# Mutational analysis of a minibinder against a tautomerase-like protein

The target was a 4-oxalocrotonate tautomerase-like domain-containing protein from Pseudomonadota.

Target sequence: MPIIRITVPEGTELSKKDIIRTEIKSAVLRTLAPKETKYDYVSVSEAHGVIGDGLPVVDVDLRPGREAERKKALVDAIARILFDALNVDSKDIYVLFRENVAENHYTGGSPLPEWKPASHLDSSDQ

Starting binder sequence: SEEVIKELERLKKEFKEEMEEAMKEFRKDPKKGVEKALKVIQKYAQKFSDALYKDQSKEAIEAYDFAMEPVRAYRSLFFKIEEKLNQ

Predicted starting complex, target first:
Amino acid sequence: MPIIRITVPEGTELSKKDIIRTEIKSAVLRTLAPKETKYDYVSVSEAHGVIGDGLPVVDVDLRPGREAERKKALVDAIARILFDALNVDSKDIYVLFRENVAENHYTGGSPLPEWKPASHLDSSDQ
Amino acid sequence: SEEVIKELERLKKEFKEEMEEAMKEFRKDPKKGVEKALKVIQKYAQKFSDALYKDQSKEAIEAYDFAMEPVRAYRSLFFKIEEKLNQ
């Protein structure tokens, strides 16, 4: 399951942070095709200080192997969510993907398997 | 699945009913009404998201997007209202 950290300006209302977290969780399901969906790792935090105009930063930690189309789709979904909640233009949103080999991700004391896209047949079966 | 799509349609109807109650509260007490409306929005955004955890088929995703259209519209409206009330 990818880890998504959204940094928003100091003073962002709790209602906005809650909705951003919920909708980005759904965007991950629609775009990154996680194999396990029981848990999500989406969090929103406030930054103290100024990066430009205090614009949102989004960090995505995941295993390698997601296609560029999936990443672009997630970026576009995040942009719509943040525009609706914070009135931020997509040009002003910074999204960083950080890929790390599957063996460096641990859950329950065990490393994750490699992430691979399903074949067309495997995708249509489920 | 058909069950997830049926659940999304039921949740959409429930959202409409609870949002109408929040709109009545908003007309009486704008600050309380905004709080109630945003809570209803969050509640149903979570319920629709939970339905997607059960089924990520193309059909379920399309049903989710359709169900979420009014939620997003009300959210945009009430976020703007909340900002003005906090000025």
């Amino acid at each position: 399951m990818p880890i998504i950290r959204i940094t928003v300006p100091e003073g962002t209302e709790l209602s906005k942070k809650d909705i951003i977290r919920t909708e980005i969780k759904s965007a991950v399901l629609r775009t990154l095709a996680p194999k396990e969906t029981k848990y999500d790792y989406v969090s929103v935090s406030e930054a103290h200080g100024v990066i430009g105009d205090g614009l949102p930063v989004v960090d995505v930690d995941l295993r390698p192997g997601r296609e560029a189309e999936r990443k672009k789709a997630l970026v576009d979904a995040i942009a719509r969510i943040l525009f609706d909640a914070l009135n931020v233009d997509s040009k002003d949103i910074y999204v960083l993907f950080r890929e790390n080999v599957a063996e460096n991700h641990y859950t329950g004391g065990s490393p994750l398997p490699e992430w691979k896209p399903a074949s067309h047949l495997d995708s249509s079966d489920q | 699945s058909e069950e997830v799509i049926k659940e999304l349609e039921r949740l959409k109807k429930e959202f409409k009913e609870e949002m109408e109650e929040a709109m009545k509260e908003f007309r009486k007490d704008p600050k309380k009404g905004v709080e109630k409306a945003l809570k209803v929005i969050q509640k149903y955004a979570q319920k629709f998201s939970d339905a997607l955890y059960k089924d990520q088929s193309k059909e379920a995703i399309e049903a989710y997007d359709f169900a979420m259209e009014p939620v997003r519209a009300y959210r945009s409206l009430f976020f703007k209202i909340e900002e003005k009330l906090n000025q």

The site examined comprised helical target residues from S15 to R30 and from I81 to A85, bordered by the loop residues E13, P34, K35 and T37. The binder was a helical miniprotein of 87 residues, and each candidate was made from the current lead and compared with it. All structures, and all gains, losses and neutral effects, were computational estimates rather than measurements.

## 1. Candidate R75Y

R75 lay in binder helix 3. The starting design could not be placed reliably on the target, so its contacts were unknown. If R75Y was made, binding was likely to be poorer. The variant's placement was also uncertain, leaving the loss unexplained.

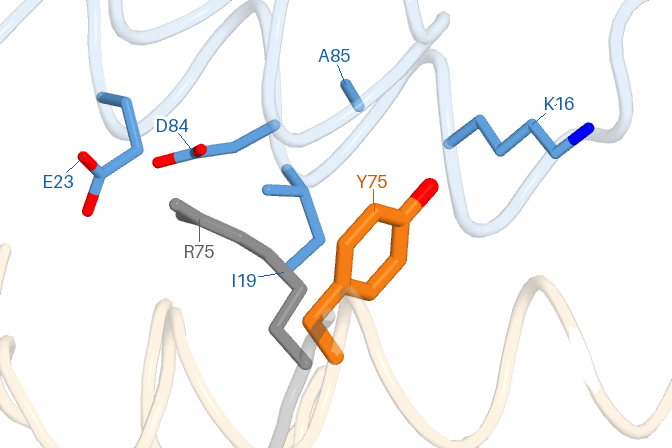
R75Y near target I19, E23 and D84, with the old side chain in gray, the new one in orange and target residues in blue. Dashes in these pictures mark polar contacts in a single prediction; some don't hold up in repeat predictions, and the text doesn't count them.

## 2. Candidate N86Q

N86, near the end of binder helix 3, likewise had no assignable partner. N86Q probably made no difference to predicted binding. The longer amide left the docking unresolved and was not retained.

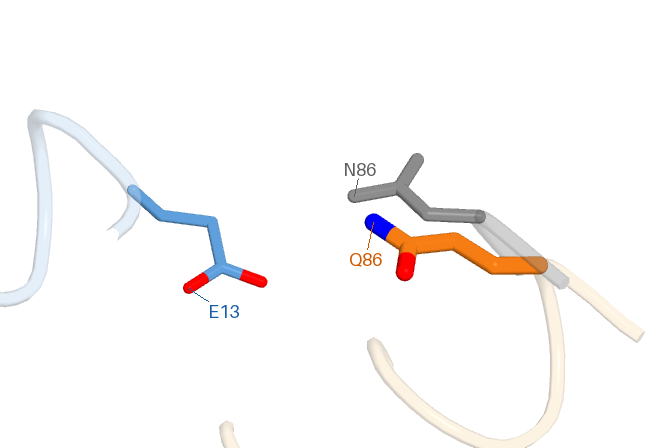
N86Q shown with target E13.

## 3. Candidate Q42V and F79S

Binder Q42 in helix 2 became a small hydrophobic residue, and F79 in helix 3 a small polar one; neither had known contacts. The variant showed poorer predicted binding. No credible complex emerged, and the two effects could not be separated.

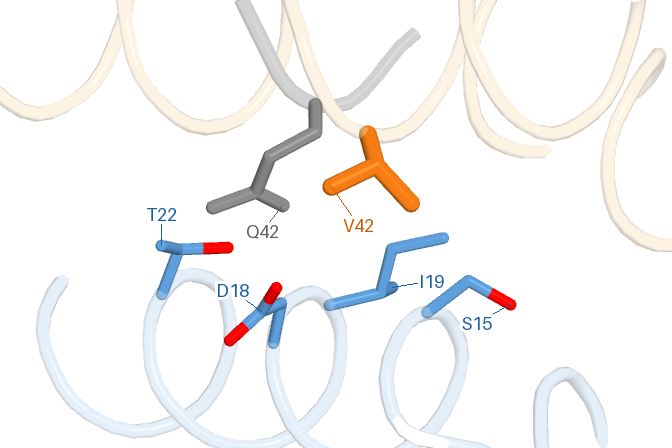
Q42V beside target S15, D18, I19 and T22.

## 4. Candidate F79Y

Consider next F79Y, which added a hydroxyl to the same binder ring, its partners still unknown. It was predicted to hurt binding. Without a dependable complex, no structural cause could be given, and the starting design remained the current lead.

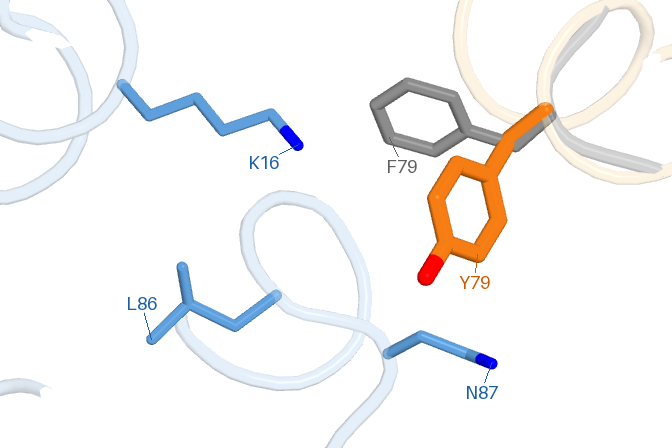
F79Y near target K16, L86 and N87, with the earlier binder superimposed on the variant's pose.

## 5. Candidate Y53E and Q56R

Y53 lay in binder helix 2 and Q56 in the following loop, both without established contacts. If both mutations were made, binding was likely to be far better.

A well-defined complex now appeared. Binder E53 formed a salt bridge with target K25 and packed against L29 and T37, while R56 lay against L29 and hydrogen-bonded to the P34 backbone. Both side chains have a nonpolar stem and a charged tip, which plausibly suited a leucine surrounded by polar groups. Their individual contributions were unknown, and the pair became the current lead.

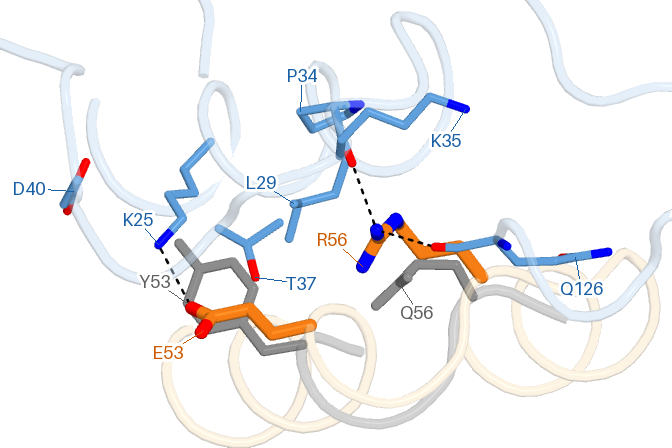
Y53E and Q56R with target K25, L29, P34 and T37.

## 6. Candidate R56F and E83F

Binder R56 contacted target L29 and P34, while E83 in helix 3 packed against and ion-paired with K16. Changing both to phenylalanine probably impaired binding. F56 rested on L29 and T37 but could not hydrogen-bond to P34, and F83 found no stable partner. Binder D65 gained a salt bridge to target R30, but this apparently did not offset the lost interactions.

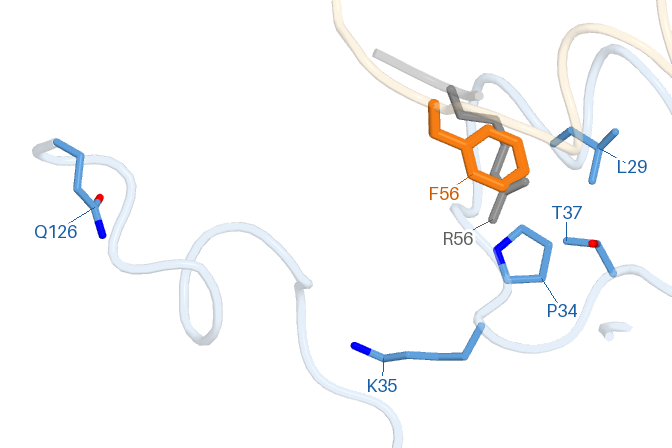
R56F beside target L29, P34, K35 and T37.

## 7. Candidate A45R

A45, in binder helix 2, only grazed target T22. The A45R variant showed far poorer predicted binding and could no longer be docked with confidence. The alanine probably occupied a gap too narrow for arginine.

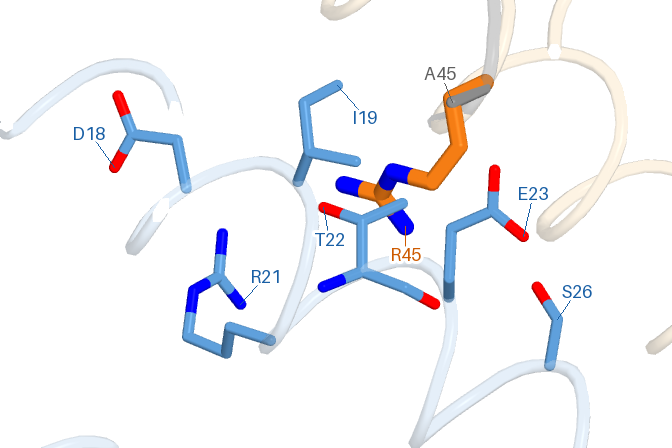
A45R near target D18, R21 and T22, with the variant superimposed on the earlier design's pose.

## 8. Candidate E53Y and Y64L

Binder E53 paired with target K25, and Y64 in helix 3 lay against S26 and R30, hydrogen-bonding to the latter. Together, E53Y and Y64L were predicted to hurt binding severely. The defined binding mode disappeared. Tyrosine could not supply the charge, nor leucine the hydrogen bond, and either deficit may have been responsible.

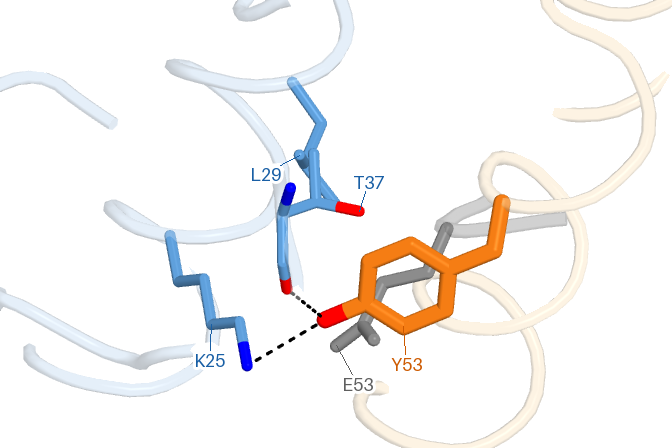
E53Y with target K25, L29 and T37.

## 9. Candidate S49V

S49, in binder helix 2, hydrogen-bonded to target S26. If S49V was made, binding was likely to be comparable. Valine packed against T22, K25 and S26, but the binder lost Y64's hydrogen bond to R30 and some packing by R75 and F79. Gains and losses seemingly cancelled, and serine was kept.

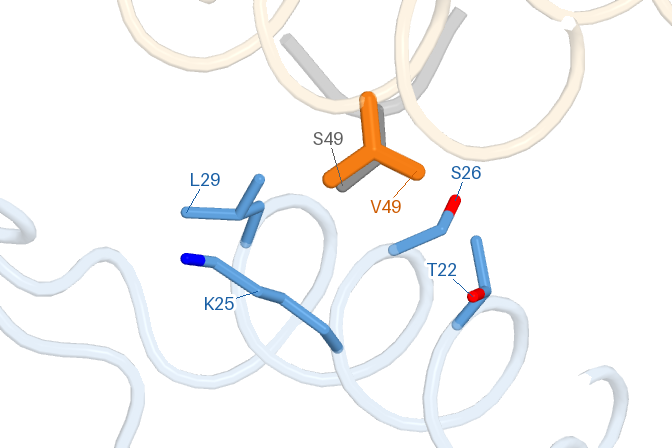
S49V among target T22, K25, S26 and L29.

## 10. Candidate N86Q

In the current lead, binder N86 made only marginal contact with target E13. N86Q again probably made no difference to predicted binding. Glutamine packed against E13, but this peripheral contact appeared to be worth little, and it was not adopted.

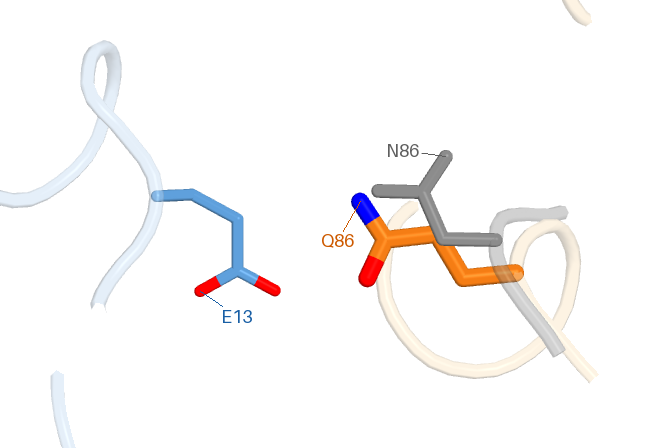
N86Q next to target E13.

## 11. Candidate Q42L

Binder Q42 lay against target D18 and I19 and hydrogen-bonded to T22. The Q42L variant showed far better predicted binding. Leucine gave up the hydrogen bond and packed against all three residues. A nonpolar side chain probably covered I19 more favorably, without the cost of stripping water from an amide. The earlier valine here was hard to interpret, having accompanied F79S in an undocked design. Q42L was carried forward.

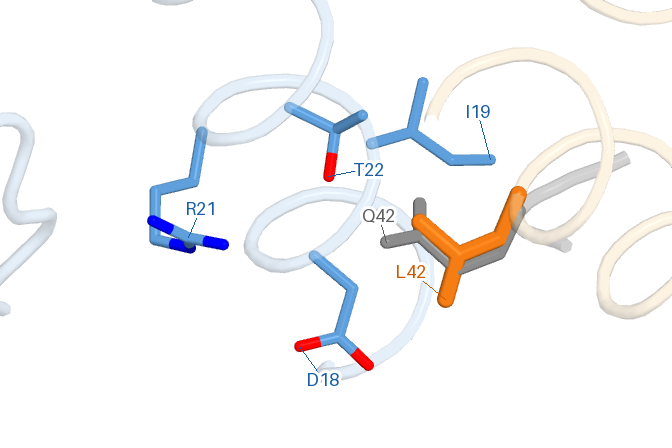
Q42L with target D18, I19, R21 and T22.

## 12. Candidate I61Q and E82M

Both mutations fell in binder helix 3, where I61 rested on target R30 and E82 hydrogen-bonded to S15 while lying against the like-charged E13. The pair was predicted to hurt binding greatly. Q61 still contacted R30, and M82 packed against E13 and K16 without the S15 bond. Binder Y64 also switched its hydrogen bond from R30 to S26. Any relief of charge repulsion was apparently outweighed, although neither mutation could be singled out.

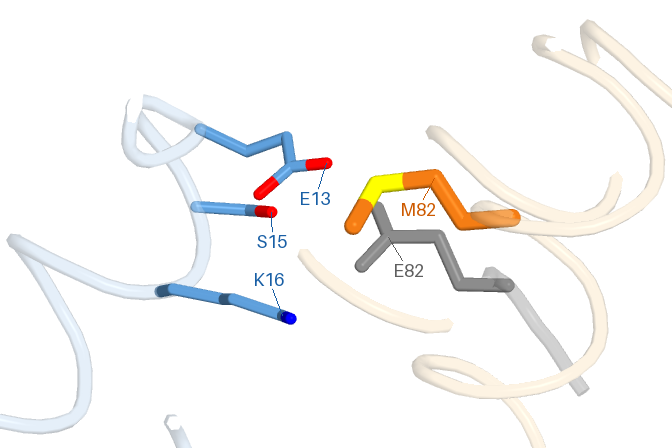
E82M beside target E13, S15 and K16.

## 13. Candidate E83D

Binder E83 packed against target K16 and formed a salt bridge with it. If E83D was made, binding was likely to be better. Aspartate kept the salt bridge but lost the packing and lay near the like-charged E13, so the contacts did not explain the gain. The shorter side chain may have lost less freedom on pairing. E83D joined the current lead.

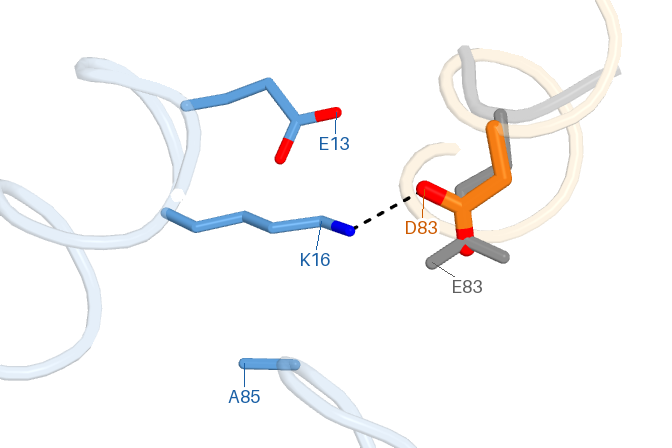
E83D with target E13, K16 and A85.

## 14. Candidate E53K and Y64P

Binder E53 still paired with target K25, and Y64 still contacted S26 and R30. E53K with Y64P probably impaired binding severely. K53 placed a positive charge beside K25, while P64 kept only packing against R30 and may have distorted helix 3. Either could account for the decline; as in candidate 8, the two positions had changed together.

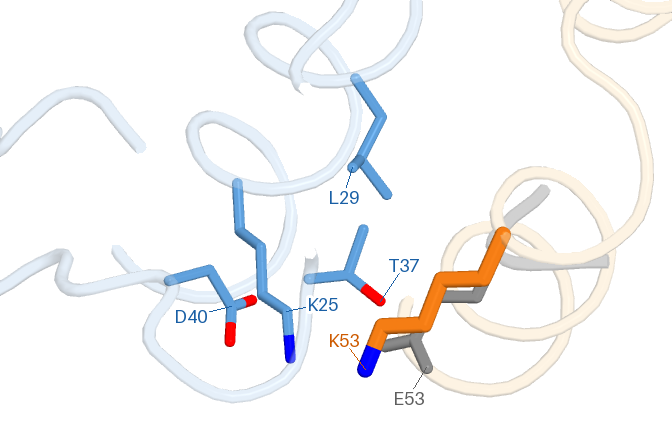
E53K near target K25, L29, T37 and D40.

## 15. Candidate N86S

Binder N86 by now hydrogen-bonded to target E13. The N86S variant showed essentially unchanged predicted binding. Serine scarcely reached E13, suggesting, like the glutamine variants, that this position mattered little. Asparagine stayed.

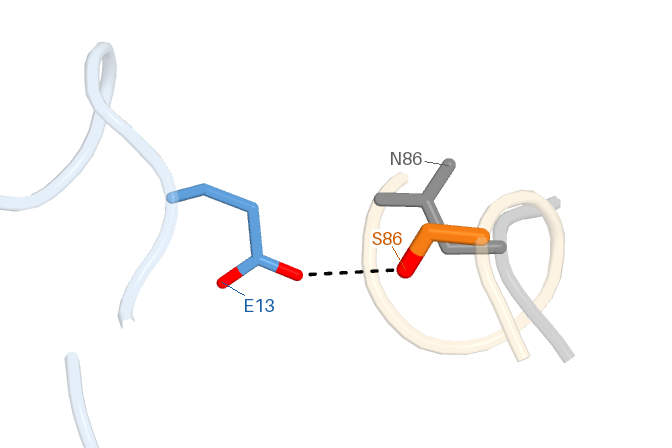
N86S alongside target E13.

## 16. Candidate F79Y

F79Y was next examined in the current lead, where the binder's ring sat among target K16, I19, D84 and A85. It was predicted to hurt binding greatly. Tyrosine hydrogen-bonded to the S15 backbone but no longer touched D84, and binder I41, L42 and L52 lost packing against I19, T22 and L29, respectively. Accommodating the hydroxyl probably shifted the binder, at a cost that one hydrogen bond could not repay.

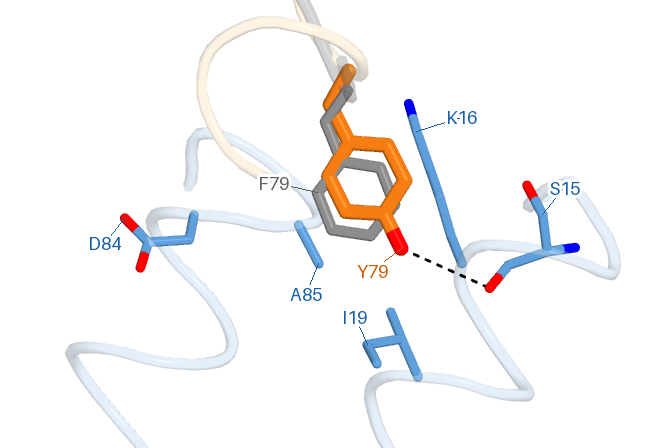
F79Y among target S15, K16, I19, D84 and A85.

## 17. Candidate S76T

S76, in binder helix 3, only brushed target D84. If S76T was made, binding was likely to be better. Threonine touched D84 just as lightly. Elsewhere, binder M68 gained packing against E23, while L42 lost packing against T22, and R75 against I19 and E23. These shifts gave no clear explanation, though the added methyl may have adjusted how the helix sat. The mutation was retained.

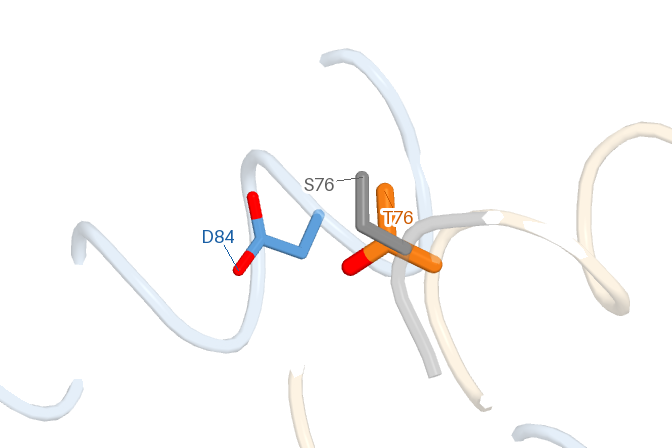
S76T near target D84.

## 18. Candidate R56A and R75G

Binder R56 contacted target L29 and the P34 backbone, and R75 formed salt bridges with both E23 and D84. R56A with R75G probably impaired binding severely. A56 hardly reached L29, and G75 had no lasting contact. Binder R72 took up a salt bridge with E23 but also approached the like-charged target R80. The loss of two anchors, perhaps compounded by glycine loosening the helix, was the likely cause.

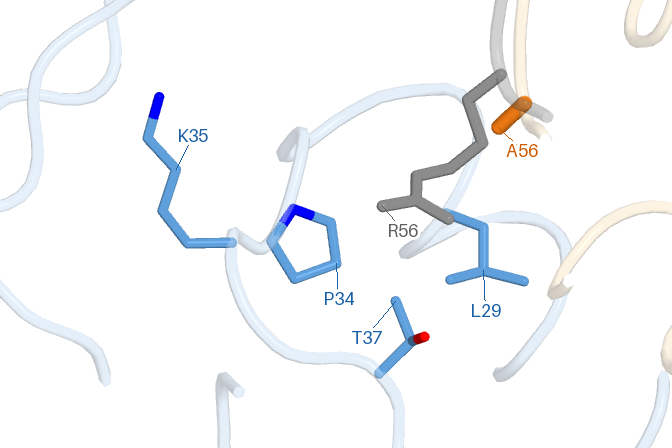
R56A with target L29, P34, K35 and T37.

## 19. Candidate L52F and I61A

L52, in binder helix 2, packed against target S26, L29 and R30, and I61 against R30. The double variant showed far poorer predicted binding. F52 lost contact with S26, and A61 exchanged packing for a backbone hydrogen bond to R30. Binder R56 also slipped off L29, and Y64 lost its bond to R30. Enlarging one side chain while shrinking the other seemingly spoiled the fit, and neither mutation was kept.

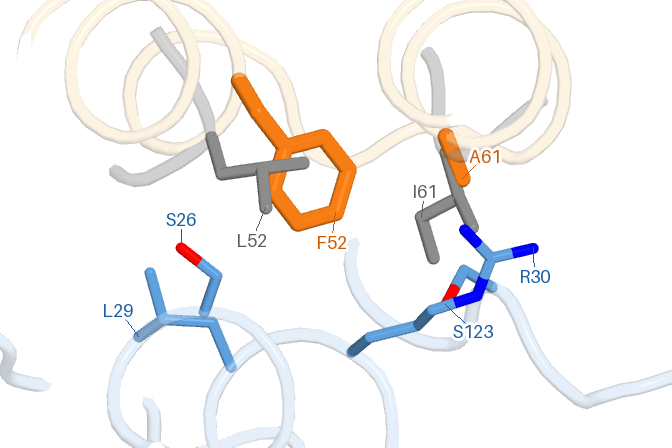
L52F and I61A around target S26, L29 and R30.

## The resulting design and the target's preferences

The best design overall was candidate 17, carrying Q42L, Y53E, R56 in place of Q56, S76T and E83D. It had a confidently modelled interface and was predicted to bind far better than the starting design.

Final binder sequence: SEEVIKELERLKKEFKEEMEEAMKEFRKDPKKGVEKALKVILKYAQKFSDALEKDRSKEAIEAYDFAMEPVRAYRTLFFKIEDKLNQ

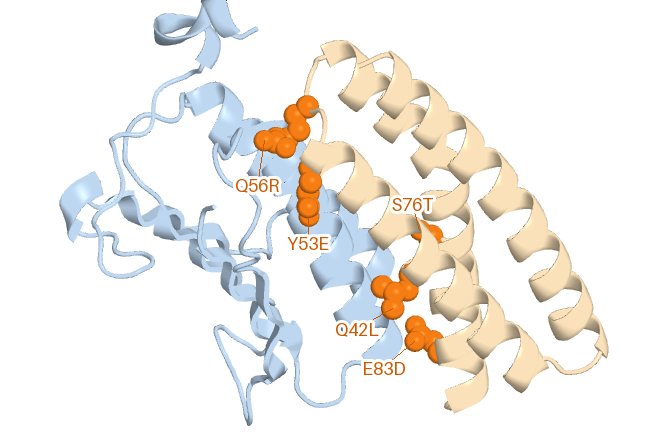
The final complex, with the target in pale blue, the binder in pale orange and side chains differing from the start as orange spheres.

The predictions favored nonpolar cover for target I19, supplied by binder I41, L42 and F79. Leucine at 42 and phenylalanine at 79 had the clearest support, each from a single mutation. Around target L29 and R30, the favored arrangement was aliphatic L52 and I61, the ring and hydroxyl of Y64, and R56 reaching to the P34 backbone, although these were tested only in pairs.

Complementary charges completed the modelled interface: binder E53 against target K25, D65 against R30, R75 against E23 and D84, and D83, preferred to glutamate, against K16. Binder E82 supplied a hydrogen bond to target S15. Threonine was favored over serine at binder position 76, whereas 49 and 86 tolerated the substitutions tried.

The predictions argued against arginine in the tight space at binder position 45 and a hydroxyl on the ring at 79. They also disfavored variants that removed or reversed charges paired with the target, or that put proline or glycine into helix 3, with the caveat that those changes came in pairs.